A protein surface that sets aromatic rings among carboxylates makes two demands of a binder: the rings need nonpolar cover, while the neighbouring charges must either keep their water or find polar partners. FlgA, the flagellar basal body P-ring formation protein from Pseudomonadaceae, offers such a surface, and the binder considered here is a helical miniprotein of 65 residues. All structures and binding effects described are computed predictions, and none has been measured.

The target sequence is: MNAKTTISRHFALETRRLLCAIALLCLCGAGNFARAENFTLPEQLIGVTQGFLEFTVEDYLATNQIDGRHDIQVKQLDPRLRMGACDKDLTATLESPRPVGRVTVRVRCEGSSPWTVFVPAQVQLFRNVVTVVRPLKRDAIVTEEDVAMRERDVSSLGQGFLASLDQAVGQKVVRQMVIDQVITPVALEQPQMIHKGDQVVIIARTGTLAVRMPGEAMSDGGFNEQIRVKNLNSQRVIKANVTGPGQVEVAM

The starting binder sequence is: NEAIKIMKEITKNQMSDILNYVMRLKKESGDKIVTGRIFAQFYELFKPLKKRLRALEELEKKLSQ

Each candidate carries one mutation and is compared with its parent, the best design up to that point. Only an improvement replaces the parent, and mutated residues always belong to the binder.

The first candidate changes Phe39, in the second helix, to His. The starting design cannot be placed reliably on the target, so Phe39 has no assignable contacts. The mutation leaves an equally good binder in the prediction and is not kept. The placement remains uncertain, and the comparison therefore says little about which ring suits this position.

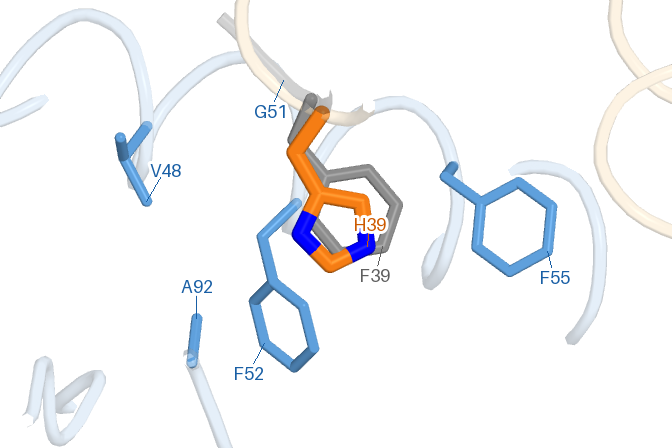
Phe39 to His, with the old side chain in gray, the new one in orange, and target Val48, Gly51, Phe52, Phe55 and Ala92 in blue. These views use one predicted model apiece and draw its polar contacts as dashes; the text counts only contacts that most of the models share.

Thr35, in the loop between the helices, likewise has no assignable partner and is mutated to Ser. In this variant the predicted interaction is strengthened, and it becomes the parent. The binder now adopts a well-defined position, with Ser35 lying against target Asp89 and hydrogen bonding to it. Both side chains carry a hydroxyl, so removing the methyl group may ease the approach to the carboxylate or free the loop to bend.

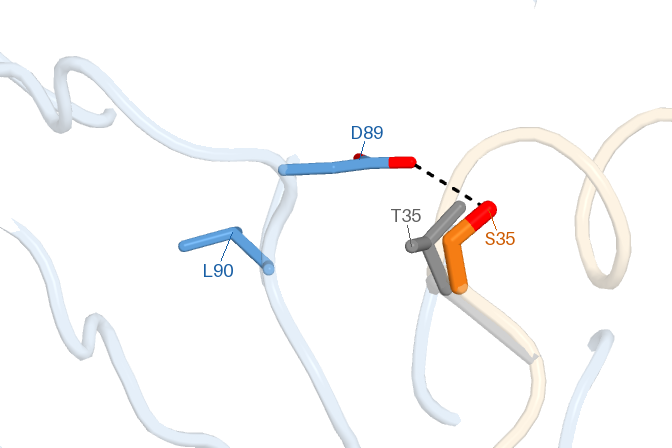
Thr35 to Ser beside target Asp89 and Leu90.

Arg37, near the start of the second helix, is changed to Lys. The arginine touches target Phe33, sits near the like charge of target Arg35, and holds target Asp89 through packing, a salt bridge and a backbone hydrogen bond. Once Lys is introduced, modelled binding becomes neither tighter nor weaker, and the parent stands. Only the backbone bond survives here, and the first helix loses contacts with target Ile7 and Glu14. The salt bridge appears dispensable in this parent.

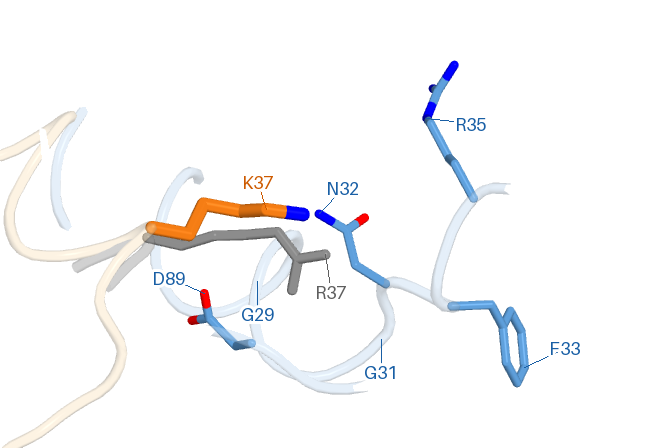
Arg37 to Lys with target Phe33, Arg35 and Asp89.

Another candidate replaces the same Arg37, partner of target Phe33 and Asp89, with Tyr. Its predicted affinity probably stays level with the parent's, so Arg remains. The ring rests on target Leu25 and Gly29, the backbone bond to Asp89 persists, and binder Gly36 adds another. These contacts, with relief from the nearby positive charge, may offset the lost salt bridge.

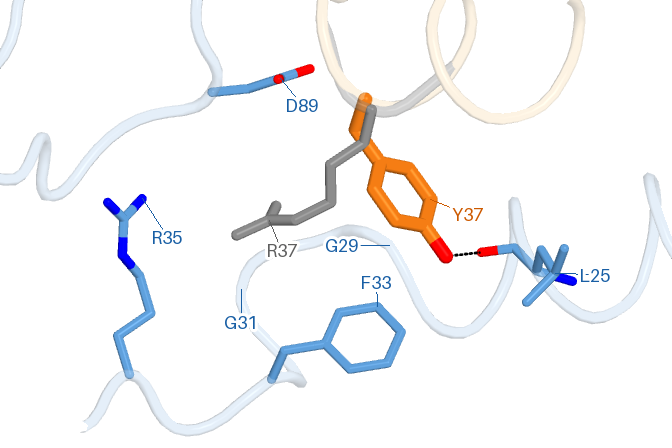
Arg37 to Tyr with target Leu25, Gly29, Phe33, Arg35 and Asp89.

Phe39, which now lies against target Gly51, Phe52 and Phe55, is mutated to Asp. This leaves a far weaker predicted binder, which is discarded. The complex no longer has a dependable geometry. A short carboxylate presumably fails to cover this nonpolar patch and is costly to strip of water beside it.

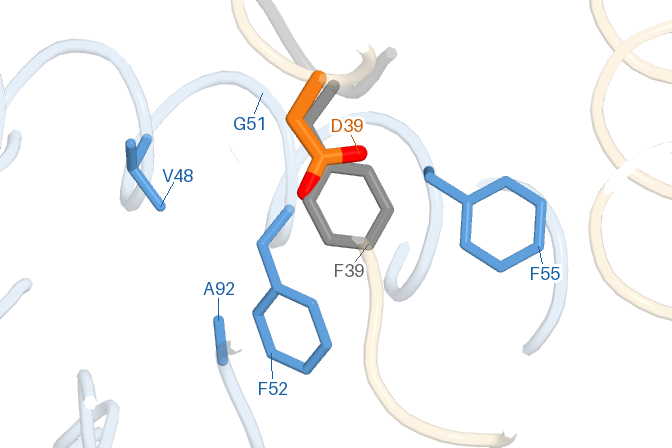
Phe39 to Asp facing target Gly51, Phe52 and Phe55.

One turn along the helix, Tyr43 covers target Gln50, Gly51 and Glu54 and is changed to Trp. The computed interaction is preserved in this variant, and Tyr is retained. The indole meets the same three residues, suggesting that either flat ring can cover the space above the glycine. Small changes elsewhere, including the loss of contact between binder Phe46 and target Glu54, bring no net advantage.

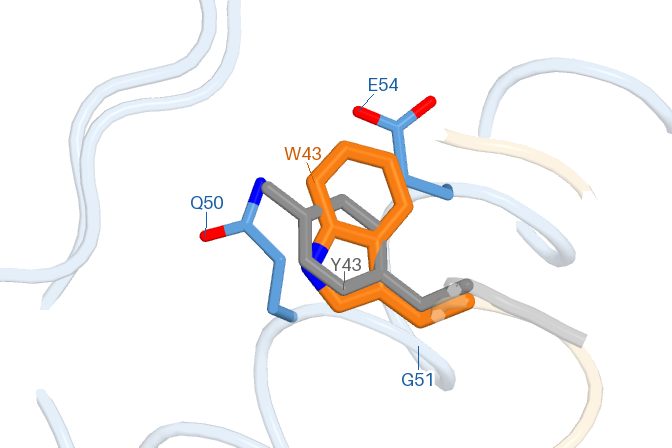
Tyr43 to Trp over target Gln50, Gly51 and Glu54.

In the first helix, Ile18 touches target Leu18 and Ile22 and is mutated to Phe. With Phe in place, the design is predicted to bind more weakly and is set aside. Its position on the target is too uncertain for contacts to be read. Since both residues are hydrophobic, shape is the likelier cause, with the larger, rigid ring perhaps crowding its neighbours.

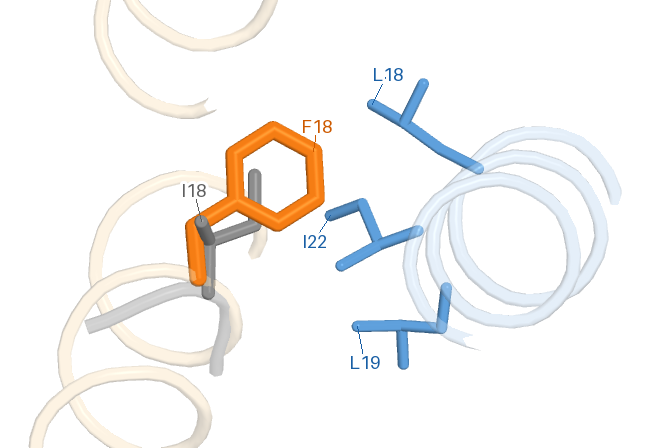
Ile18 to Phe near target Leu18, Leu19 and Ile22.

Phe39, against target Gly51, Phe52 and Phe55, is next changed to Tyr. The variant's computed affinity probably rises above that of the parent, which it replaces, carrying Ser35 and Tyr39 forward. Tyr touches the same three residues, while the first helix gives up contacts with target Ile7 and Ser8. The ring plausibly preserves the nonpolar cover that Asp cannot supply, but no new hydrogen bond appears, and the contacts do not explain the gain.

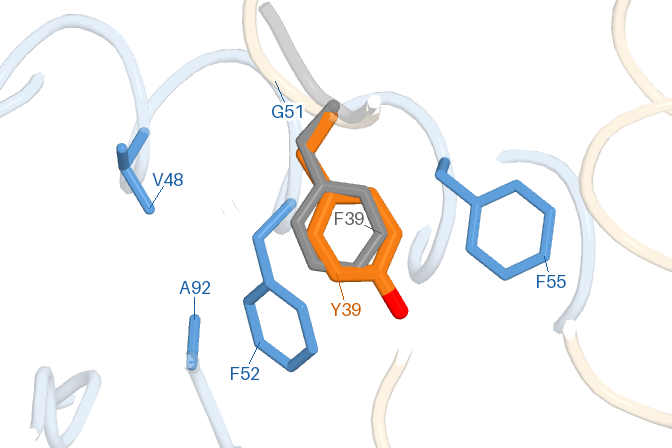
Phe39 to Tyr facing target Gly51, Phe52 and Phe55.

Tyr21, a first-helix residue resting on target Ile22 and Cys26, is mutated to Val. The change leaves a binder predicted to be just as good, and it is not adopted. Val reaches only Ile22, which binder Ile18 now also touches, so a large ring seems unnecessary here.

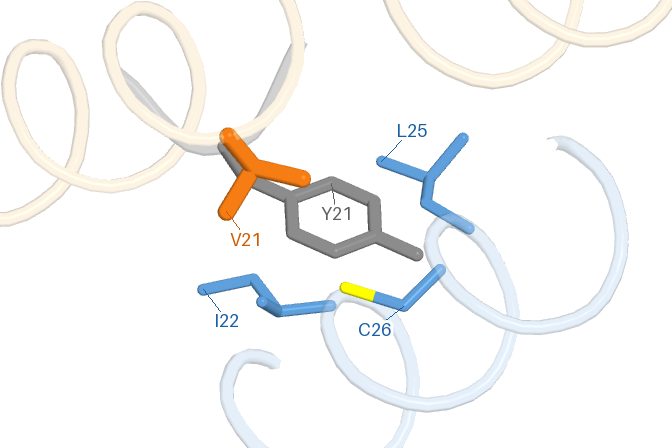
Tyr21 to Val beside target Ile22, Leu25 and Cys26.

Arg37 to Tyr is then tested in the Tyr39 parent, where the arginine touches target Phe33 and forms a salt bridge with target Asp89. In this variant the modelled interaction is weakened, and Arg stays. Tyr contacts target Leu25, Gly29 and Phe33 but holds Asp89 only by a backbone hydrogen bond. Because the same mutation is neutral in the earlier parent, the value of the charge pair seems to depend on the surrounding interface.

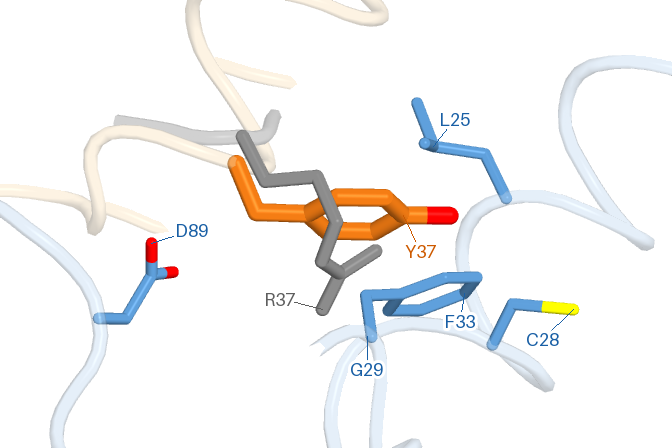
Arg37 to Tyr with target Leu25, Gly29, Phe33 and Asp89.

Arg37, with the same contacts to target Phe33 and Asp89, is also changed to Phe. Once Phe is introduced, the design becomes a weaker binder by prediction and is rejected. The new residue makes the same contacts as Tyr, while binder Glu2 gains a salt bridge to target Lys4 and binder Ile33 leaves target Thr91. The agreement between the two rings suggests that added packing does not repay the lost charge pair in this parent.

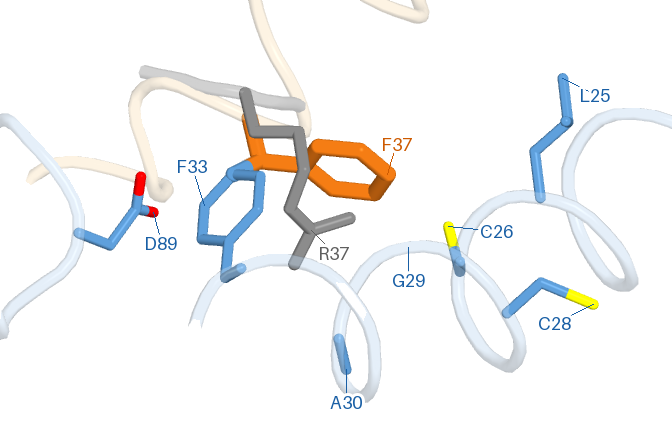
Arg37 to Phe with target Leu25, Gly29, Phe33 and Asp89.

The loop residue Ile33, which lies across Thr91 and Thr93 of a target strand, is mutated to Leu. Predicted affinity probably stays level with that of the parent, which is kept. Leu touches only Thr91, implying that the contact with Thr93 contributes little by itself.

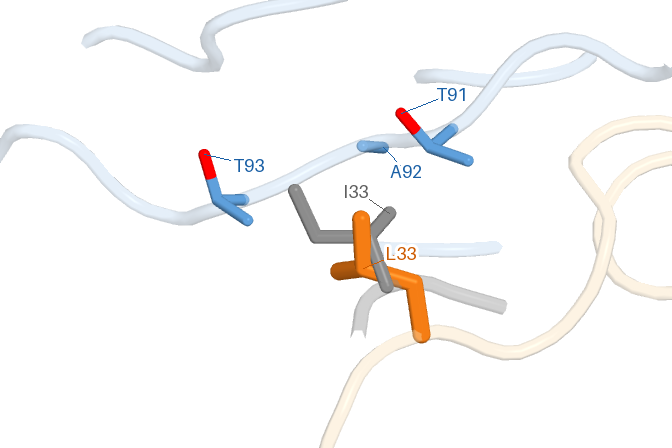
Ile33 to Leu alongside target Thr91, Ala92 and Thr93.

Glu2, at the beginning of the first helix, touches target Lys4 and is changed to Ala. The mutation leaves expected binding about as strong as before and is not carried forward. Ala has no persistent target contact, so the original contact is probably peripheral, as is common near a chain end.

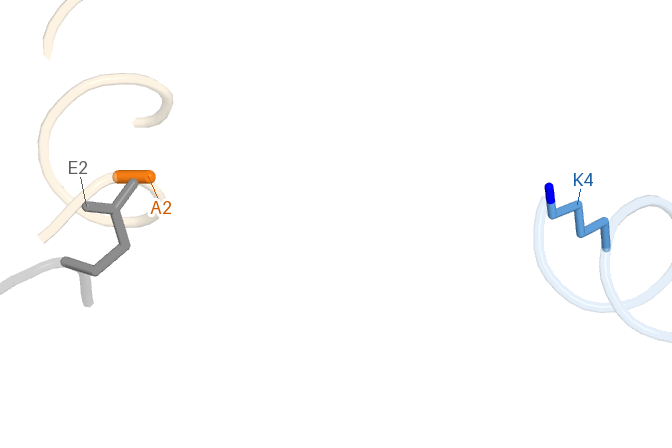
Glu2 to Ala near target Lys4.

Arg52, in the second helix, forms a salt bridge with target Glu14 and is mutated to Lys. In the Lys variant the predicted interaction is preserved, and the parent is unchanged. Lys forms the same bridge, consistent with either long cation serving at this position.

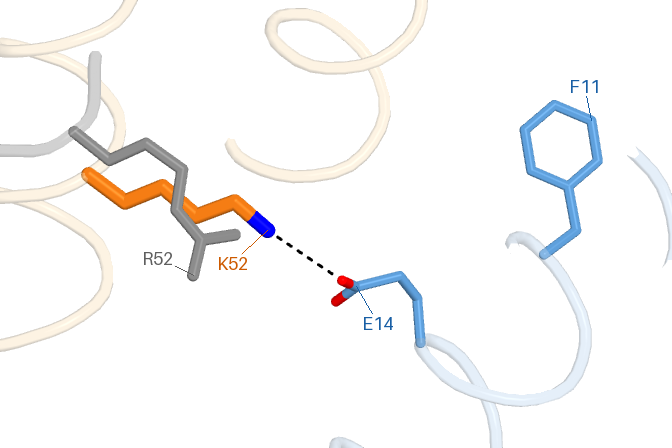
Arg52 to Lys with target Phe11 and Glu14.

Met23 of the first helix, in contact with target Phe55 and Asp59, is changed to Leu. Once Leu is present, computed binding is neither tighter nor weaker, so Met remains. Leu keeps both contacts amid minor repacking elsewhere, and a nonpolar side chain of about this size appears sufficient.

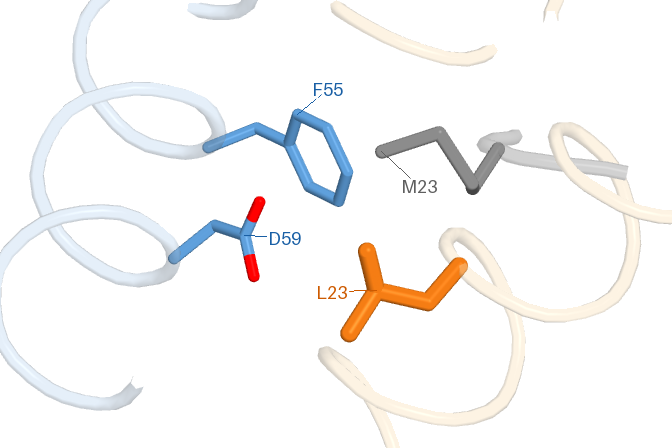
Met23 to Leu against target Phe55 and Asp59.

Lys50, in the second helix, is mutated to His. The lysine lies against target Glu54 and His70, forming a salt bridge with the former and hydrogen bonds with the side chain and backbone of the latter. The variant's predicted affinity probably sinks far below the parent's, and Lys is retained. His still touches His70 but makes none of these polar bonds, and scattered new contacts elsewhere do not compensate. Shorter and mostly uncharged, it likely lacks both the reach and the charge to link the target's helix and strand.

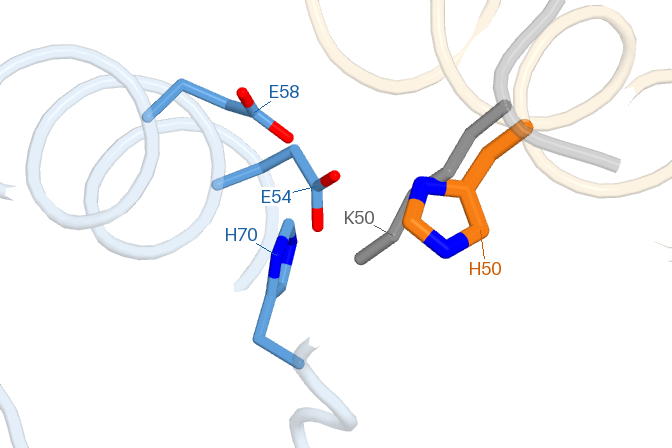
Lys50 to His among target Glu54, Glu58 and His70.

Phe42, in the second helix, rests on target Glu54 and Phe55 and is changed to Gln. The mutation leaves a far stronger predicted binder, which becomes the parent. Gln touches only Phe55, and the whole binder shifts. Binder Ile18 and Phe46 now reach Phe55, and binder Arg54 meets target Arg69, while binder Tyr21, Arg37 and Tyr39 release target Ile22, Phe33 and Phe55, respectively. Removing a bulky ring may let both helices close around Phe55, in which case the gain owes more to the new seating than to the amide itself.

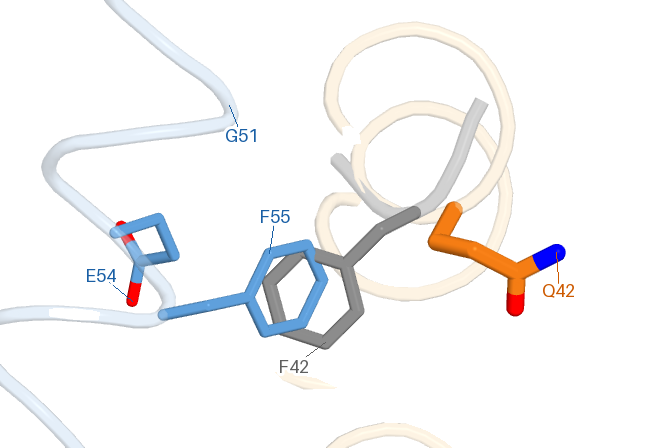
Phe42 to Gln beside target Gly51, Glu54 and Phe55.

The best design overall combines Thr35 to Ser, Phe39 to Tyr and Phe42 to Gln. It is predicted to bind far better than the starting design, through a confidently modelled interface.

Its sequence is: NEAIKIMKEITKNQMSDILNYVMRLKKESGDKIVSGRIYAQQYELFKPLKKRLRALEELEKKLSQ

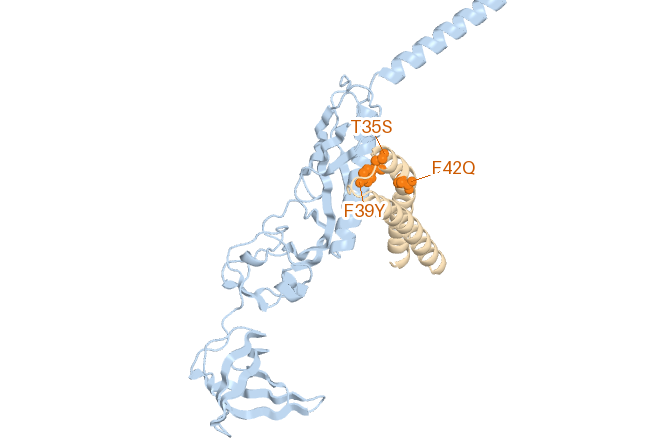
The whole final complex, with the target in pale blue, the binder in pale orange, and binder Ser35, Tyr39 and Gln42 as orange spheres.

The predictions favour a binder that surrounds target Phe55 with mostly nonpolar side chains, here Ile18, Leu19, Val22, Met23 and Phe46, with Gln preferred to Phe at binder position 42. Beside this cluster they favour aromatic cover over target Gly51, with Tyr at position 39 and either Tyr or Trp at 43. Polar anchors flank the centre. At one end, binder Ser35 and Arg37 engage target Asp89, and binder Gly36 bonds backbone to backbone with target Leu90. At the other, the long cation of binder Lys50 joins target Glu54 and His70, while binder Arg54, untested by mutation, pairs with target Asp71.

Binder positions 2, 21, 23, 33 and 52 tolerate the substitutions tried. The predictions disfavour a carboxylate at 39, Phe at 18, His at 50 and, once Tyr39 is present, an aromatic ring in place of Arg37. These tolerances and penalties all come from parents that precede the shift caused by Gln42, and they may differ in the final arrangement.